# Mutational analysis of a nanobody against TusB

The target was the bacterial sulfurtransferase complex subunit TusB.

Target sequence: MEKKMFIMLTKSPYGCEEGKIRISNALAGDVVVFAQDSVYAATNPPGELAELVKSKMSEGIKFYASGPDCMARGVEPKFGIKQIDYPEMVDLIMECQLSY

Starting nanobody (numbered sequentially, as is the target): DVQLVESGGGLVQPGGSLRLSCAASGRTSRTFLSGWFRQAPGKAREFVVAIFWNGVTHDAVSLEGRFTISRDNAKNTVYLQINSLRPEDTAVYYCASGLPDPDSGDAVTNEGLYWGQGTLVTVSS

The predicted pose of the binder on its target:
Amino acid sequence: MEKKMFIMLTKSPYGCEEGKIRISNALAGDVVVFAQDSVYAATNPPGELAELVKSKMSEGIKFYASGPDCMARGVEPKFGIKQIDYPEMVDLIMECQLSY
Amino acid sequence: DVQLVESGGGLVQPGGSLRLSCAASGRTSRTFLSGWFRQAPGKAREFVVAIFWNGVTHDAVSLEGRFTISRDNAKNTVYLQINSLRPEDTAVYYCASGLPDPDSGDAVTNEGLYWGQGTLVTVSS
């Protein structure tokens, strides 16, 4: 009975701690997608968030960024974070929803 | 606290068309996505089509564009138009809606995905 969490973050990492808390609580196999203003966390995160993301990647949490949102903001993800489009986002949601 | 109720299912002949509705009631915040899924007897539930908050749609390629989603925000209702119906389209059709996490408001999670009870579509030759 193994349910993976799909977690999409939408708010800027500057002045908002909810994203950090969600990432901290993620478990191996969970998916985190940076969307909307949260894509800034994928390229220029506050220092402690950067270390948290790298640590969670090594634990097996999968990180992605919305390609459309990155393009709209002129953001290029770092740390090996892959950009995805809407079809891939649906696939990730379904993988997490259907995983048992 | 959202309830989704599908309607419009029934018996239809091959080649026909059908429109399903998914009415949302209860607490309605801006949805991240709304979608349609289906489950045929003895098969896994599969993705059909989705519409995102910005109006972008994505449909399953295997369905050859026969399935179209639309949304009426004033009525809190999402529609599925099914054209050129085939016997293999026989399934229970479910709508789903993704909402922001009510506790934080900054995340959309699979725990915030609400499902309807399903409506049966039968395509008989």

All structures, and all gains or losses in binding, were computed rather than measured.

1. The F32I+A50I substitutions were predicted to be about neutral for affinity, and the starting design remained the baseline. In CDR1, F32 had rested against target M8 and M89, whereas isoleucine only grazed M8 and Q36. In CDR2, I50 added a marginal contact with target V90.

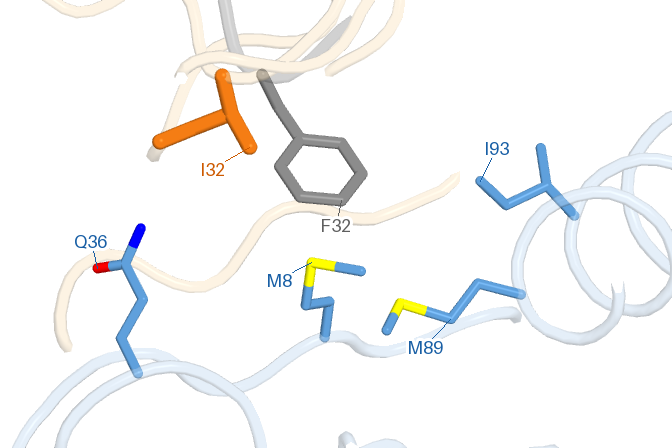
F32I near target M8, Q36 and M89, with the old side chain gray, the new one orange and target residues blue. Each close-up shows one of several predicted models, with close polar atoms joined by dashes; the description keeps to bonds found in a majority of the models.

2. In our computational screen, A50Y+G105L was predicted to weaken binding greatly. A50 had made no steady contact, and G105 in CDR3 had only brushed target K11. The variant could not be placed reliably, so crowding by the larger side chains was only a possible cause.

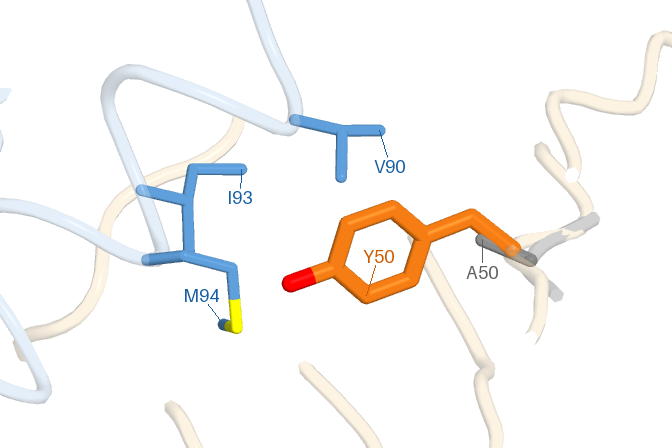
A50Y laid onto the baseline pose, near target V90, I93 and M94.

3. D106E+N110W rendered the binder less potent in the prediction, and its position became uncertain. Both original CDR3 residues had formed backbone hydrogen bonds, D106 with target T10 and N110 with target F6. Longer or bulkier side chains may have fitted this close pairing poorly.

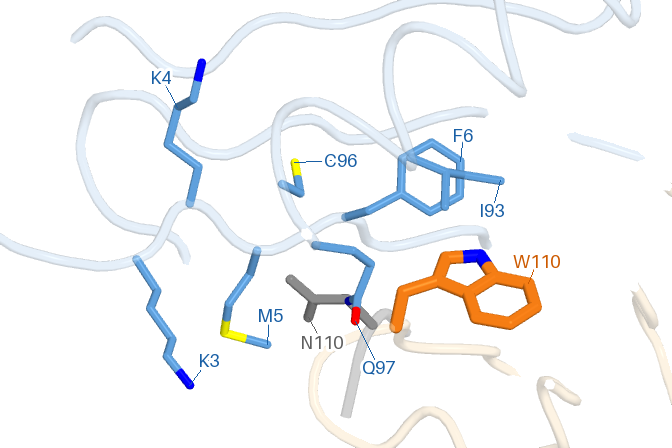
N110W near target K4, M5, F6 and Q97.

4. D106L+E111I was modeled next and appeared to impair binding severely, leaving no dependable pose. D106 had lain against target K11 and E18, and E111 against M5. Leucine may have been ill suited to the charged surroundings of position 106, although the two mutations were not separated.

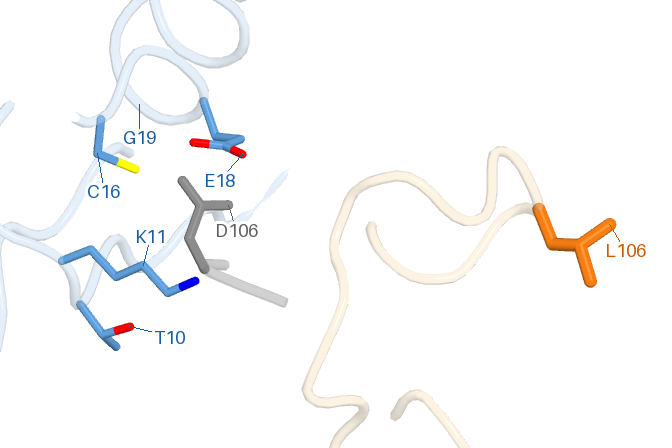
D106L laid onto the baseline pose, near target T10, K11 and E18.

5. Owing to V56F+V108I, the modeled complex strengthened, and this variant became the baseline. F56 in CDR2 still contacted target Y86, while I108 in CDR3 kept its packing and backbone hydrogen bond with target M8. The larger hydrophobic groups may have filled these sites better. Binder D106 also gained a salt bridge to target K11.

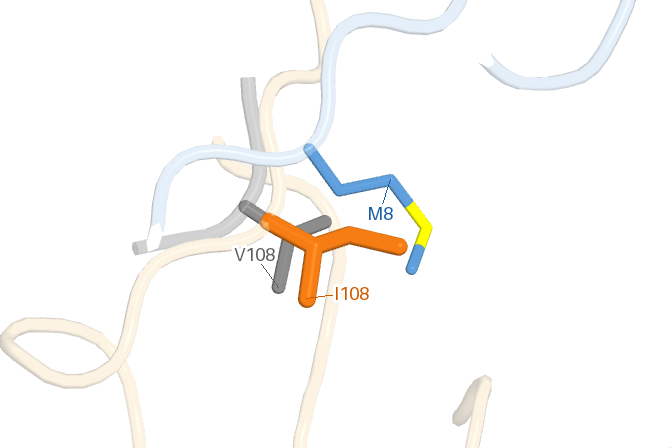
V108I beside target M8.

6. The T109S+E111N substitutions reduced predicted affinity. Serine, lacking threonine's methyl group, lost the packing against target I7, and N111 scarcely reached target M5. The salt bridge from binder D106 to target K11 also disappeared, although binder D101 gained one to R22.

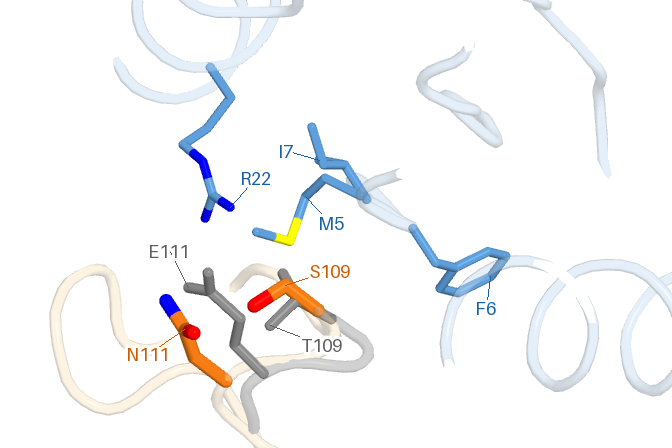
T109S+E111N near target M5, F6, I7 and R22.

7. In the screen, F52W+D106P was predicted to weaken binding sharply. In CDR2, W52 contacted target M8, Y86 and M89 in place of Y86 and V90, and the binder shifted. Proline kept a backbone hydrogen bond to target T10 but could not form the K11 salt bridge. Binder F32 and T109 lost their respective packing against target M8 and I7.

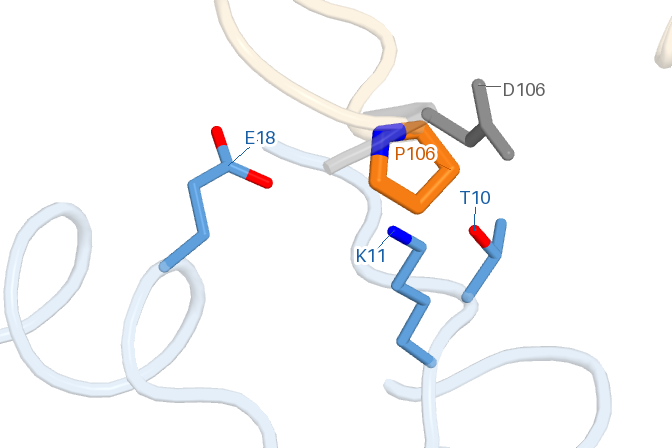
D106P near target T10, K11 and E18.

8. F52L+E111G lowered the binder's computed potency. L52 retained the contacts with target Y86 and V90, but G111 no longer reached target M5, and binder F32 lost its packing against M8. Removing the side chain at 111 may also have loosened CDR3.

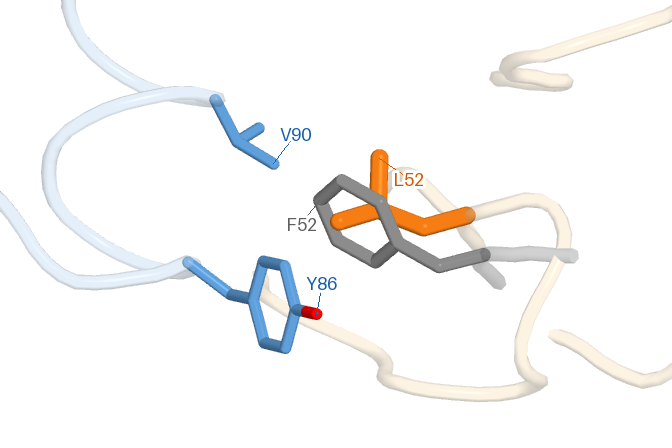
F52L beside target Y86 and V90.

9. When D106G+A107V+L113E was modeled, it appeared to impair binding greatly, and no reliable arrangement emerged. Glycine removed the carboxylate that had paired with target K11. Binder A107 and L113 had made only light contacts, the latter with target I93 and Q97, where a charge may have been unwelcome.

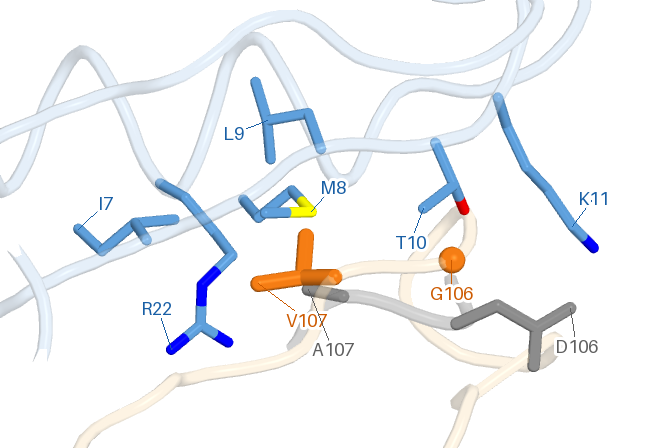
D106G+A107V laid onto the baseline pose, near target M8, T10, K11 and R22.

10. Owing to D106G+T109S, the predicted complex weakened markedly and its geometry became uncertain. The mutations trimmed the side chains that had engaged target K11 and I7, plausibly costing CDR3 both electrostatic and hydrophobic support.

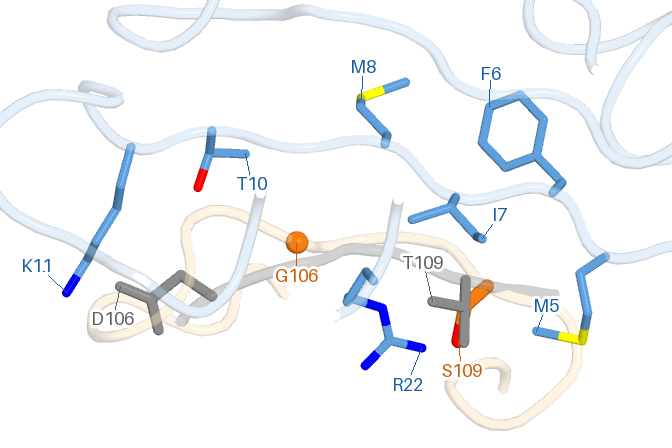
D106G+T109S laid onto the baseline pose, near target I7, T10 and K11.

11. The D106G+L113E substitutions greatly reduced predicted affinity, again without a trustworthy pose. This was variant 9 without A107V, so valine was not needed for the loss. Removing the acid beside target K11 and adding one near I93 and Q97 together sufficed.

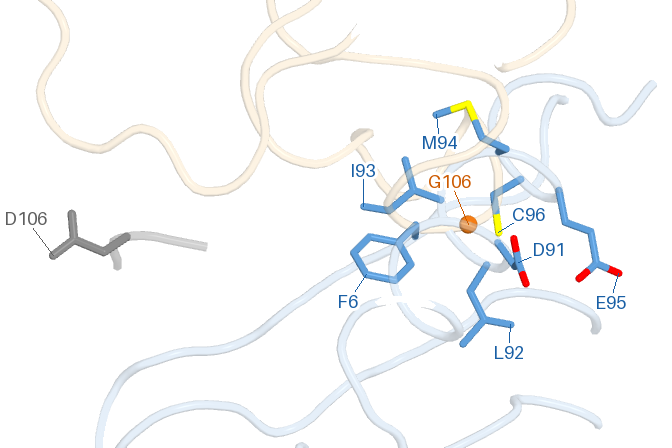
The D106G variant laid onto the baseline pose, with target F6 and D91 through C96 drawn.

12. In the screen, G98L+E111N was predicted to strengthen binding, and both mutations entered the baseline. In CDR3, leucine reached target I93 where glycine had made no steady contact, and binder D101 formed a salt bridge with target R22. N111 only skimmed target M5, as in variant 6, which suggested that the new hydrophobic contact was the likelier source of the gain.

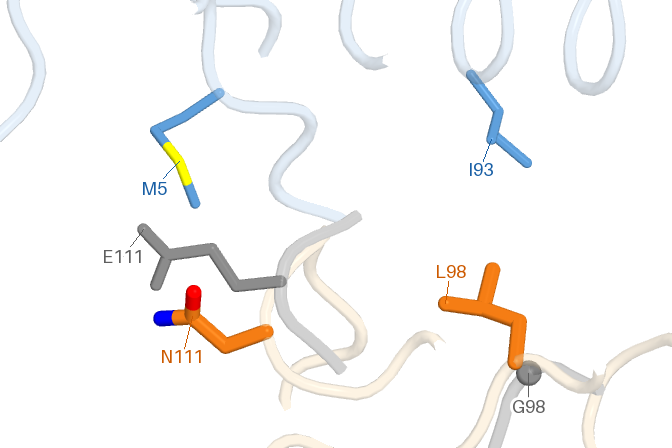
G98L+E111N with target I93 and M5.

13. F52L+G105D rendered the binder more potent in the model and was carried forward. L52 preserved the contacts with target Y86 and V90, while D105 lightly touched K11 and E18. Binder L33 gained packing against target M94, and binder H58 a hydrogen bond to D91. Both contacts had also appeared in variant 8, suggesting that the smaller leucine let its neighbors settle closer, a benefit that E111G may have masked there.

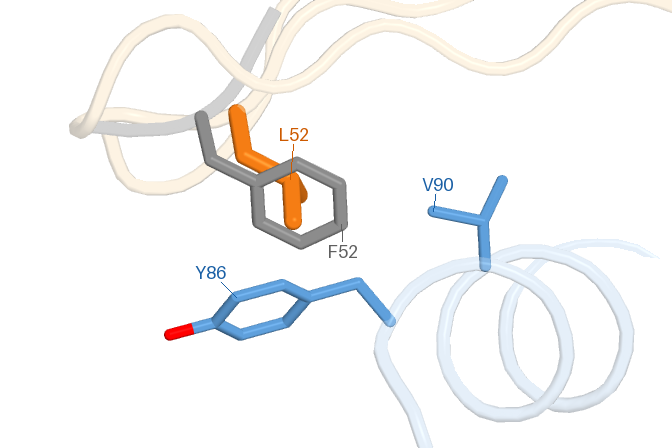
F52L next to target Y86 and V90.

14. The modeled reversions L52F+D105G+I108V appeared to impair binding. F52 and V108 kept the same target partners, but the contacts of binder L33 with target M94 and of binder H58 with D91 vanished. This supported an indirect role for leucine at 52, without isolating it.

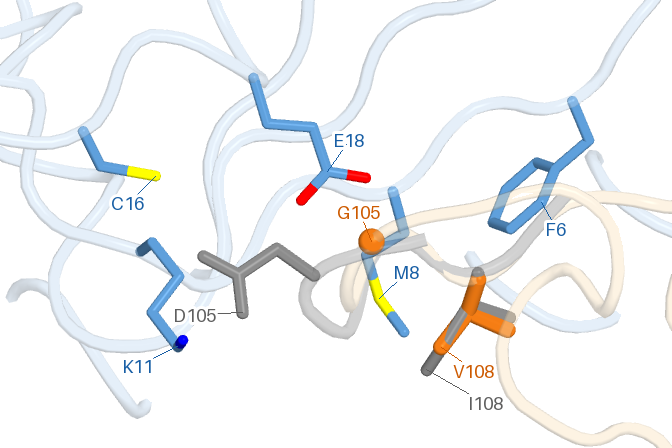
D105G+I108V near target M8, K11 and E18.

15. With F32H+D101G+N110R, the computed complex weakened substantially. H32 still contacted target M8, but G101 gave up the salt bridge to target R22. R110 formed salt bridges with target E2 and D30 in a shifted pose, in which binder D106 lost contacts with T10 and K11. The new charge pairs apparently did not compensate.

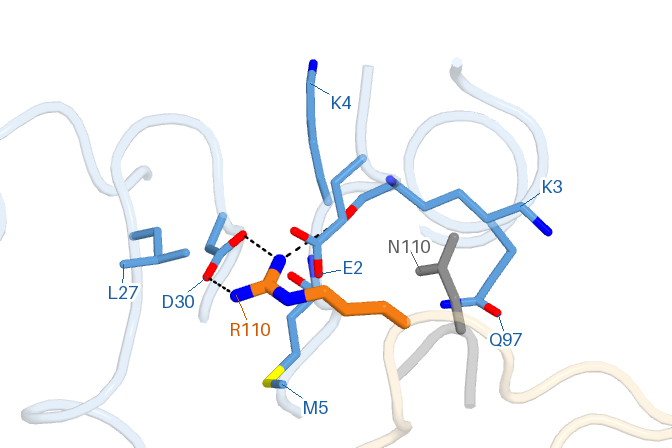
N110R near target E2, K3, M5 and D30, with the old binder laid onto the new pose.

16. The F56L+S104R+L113T substitutions enhanced predicted affinity and gave the new baseline. L56 kept contact with target Y86 but released P87. T113 added a hydrogen bond to its packing against target Q97, whose amide suits a polar partner. R104 lay against target E18, although close to the like-charged R22, with which binder D106 gained a salt bridge. The gain could not be assigned to one mutation.

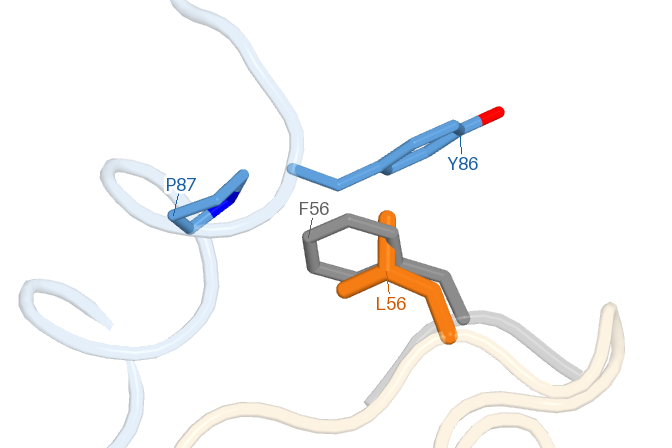
F56L beside target Y86 and P87.

17. In the screen, F32G+T113D was predicted to weaken binding drastically, and the binder could not be positioned with confidence. Glycine removed the ring covering target M8 and M89, probably leaving a hydrophobic gap. Aspartate placed a charge where threonine had bonded to target Q97.

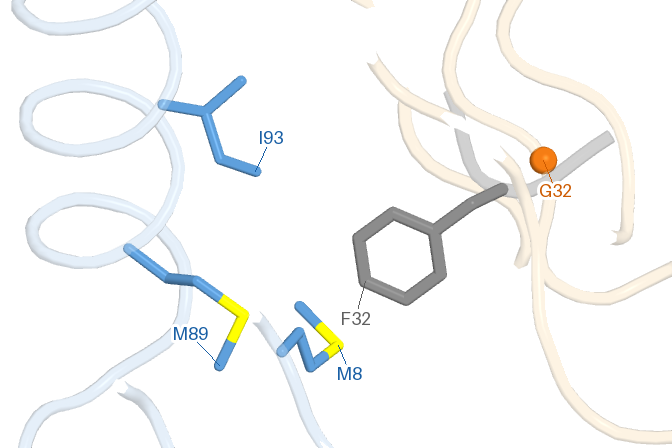
F32G laid onto the baseline pose, near target M8, M89 and I93.

18. D105G+N110A left the binder far less potent by prediction. G105 lost the salt bridge to target K11 and a backbone hydrogen bond to T10. A110 touched target Q97 instead of contacting M5 and bonding to the F6 backbone. Binder D106 also lost its backbone pairing with T10, so both ends of this CDR3 stretch seemed less secure.

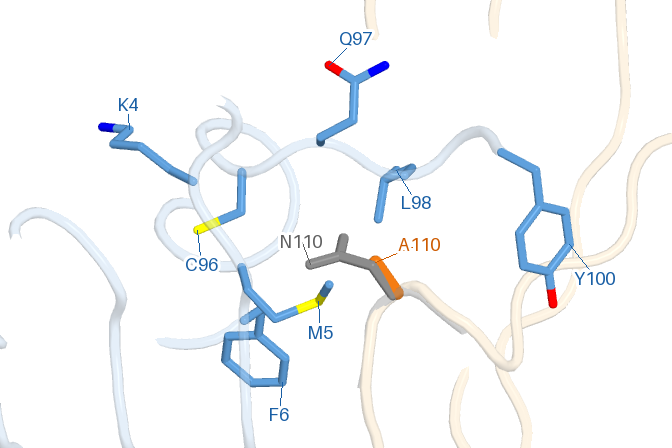
N110A near target M5, F6 and Q97.

19. As modeled, D106G+N110S appeared to impair binding. Hydrogen bonds to target T10 and F6 survived, but G106 lost the packing against E18 and R22 and the R22 salt bridge. Binder T113 also released target Q97. Backbone pairing thus seemed insufficient without the side-chain interactions.

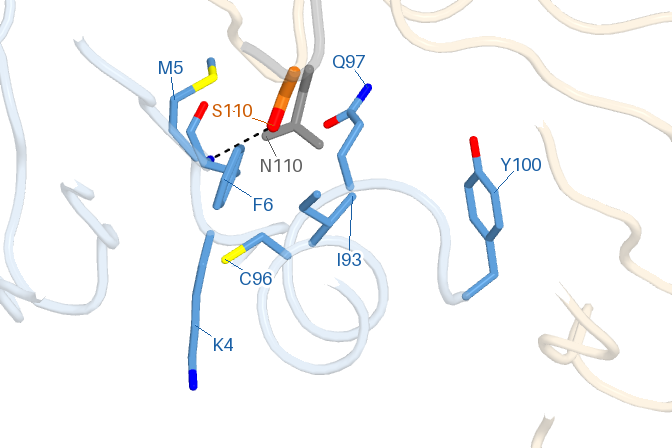
N110S near target M5, F6 and Q97.

The best design was variant 16, which carried F52L+V56L+G98L+S104R+G105D+V108I+E111N+L113T and was predicted to bind far better than the starting nanobody, with a confidently modeled interface.

Final sequence: DVQLVESGGGLVQPGGSLRLSCAASGRTSRTFLSGWFRQAPGKAREFVVAILWNGLTHDAVSLEGRFTISRDNAKNTVYLQINSLRPEDTAVYYCASLLPDPDRDDAITNNGTYWGQGTLVTVSS

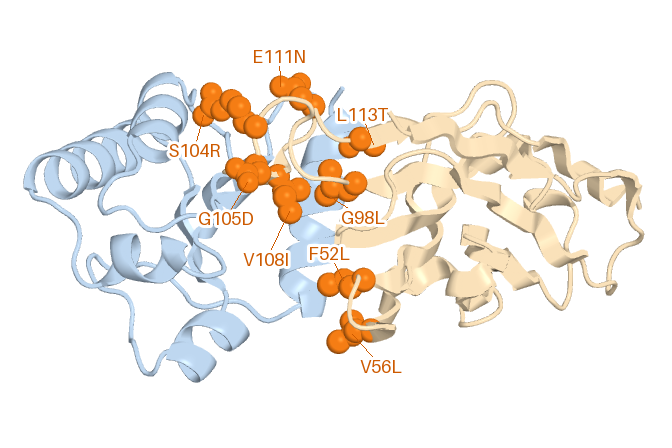
The final complex, with the target pale blue, the binder pale orange and side chains that differ from the start as orange spheres.

The predictions favored hydrophobic coverage of the target's helical surface from Y86 to L98. Binder L52, W53 and L56 gathered around target Y86, binder F32 covered M8 and M89, and the binder's leucine at 98 reached I93. Binder L33 and framework F37 and F47 met target M94. Polar partners suited target D91 and Q97, which bonded to binder H58 and T113.

They also favored a CDR3 running along target residues 5 to 11, with a branched hydrophobic residue at 108 for M8, threonine at 109 for I7 and asparagine at 110 for the F6 backbone. Aspartates at binder positions 101, 105 and 106 complemented target K11 and R22.

The predictions argued against replacing D106 or N110, trimming T109, introducing glycine at 32 or 111, or placing an acid at 113. Every variant with such a change fared worse, although each carried other mutations, so these preferences remained inferences.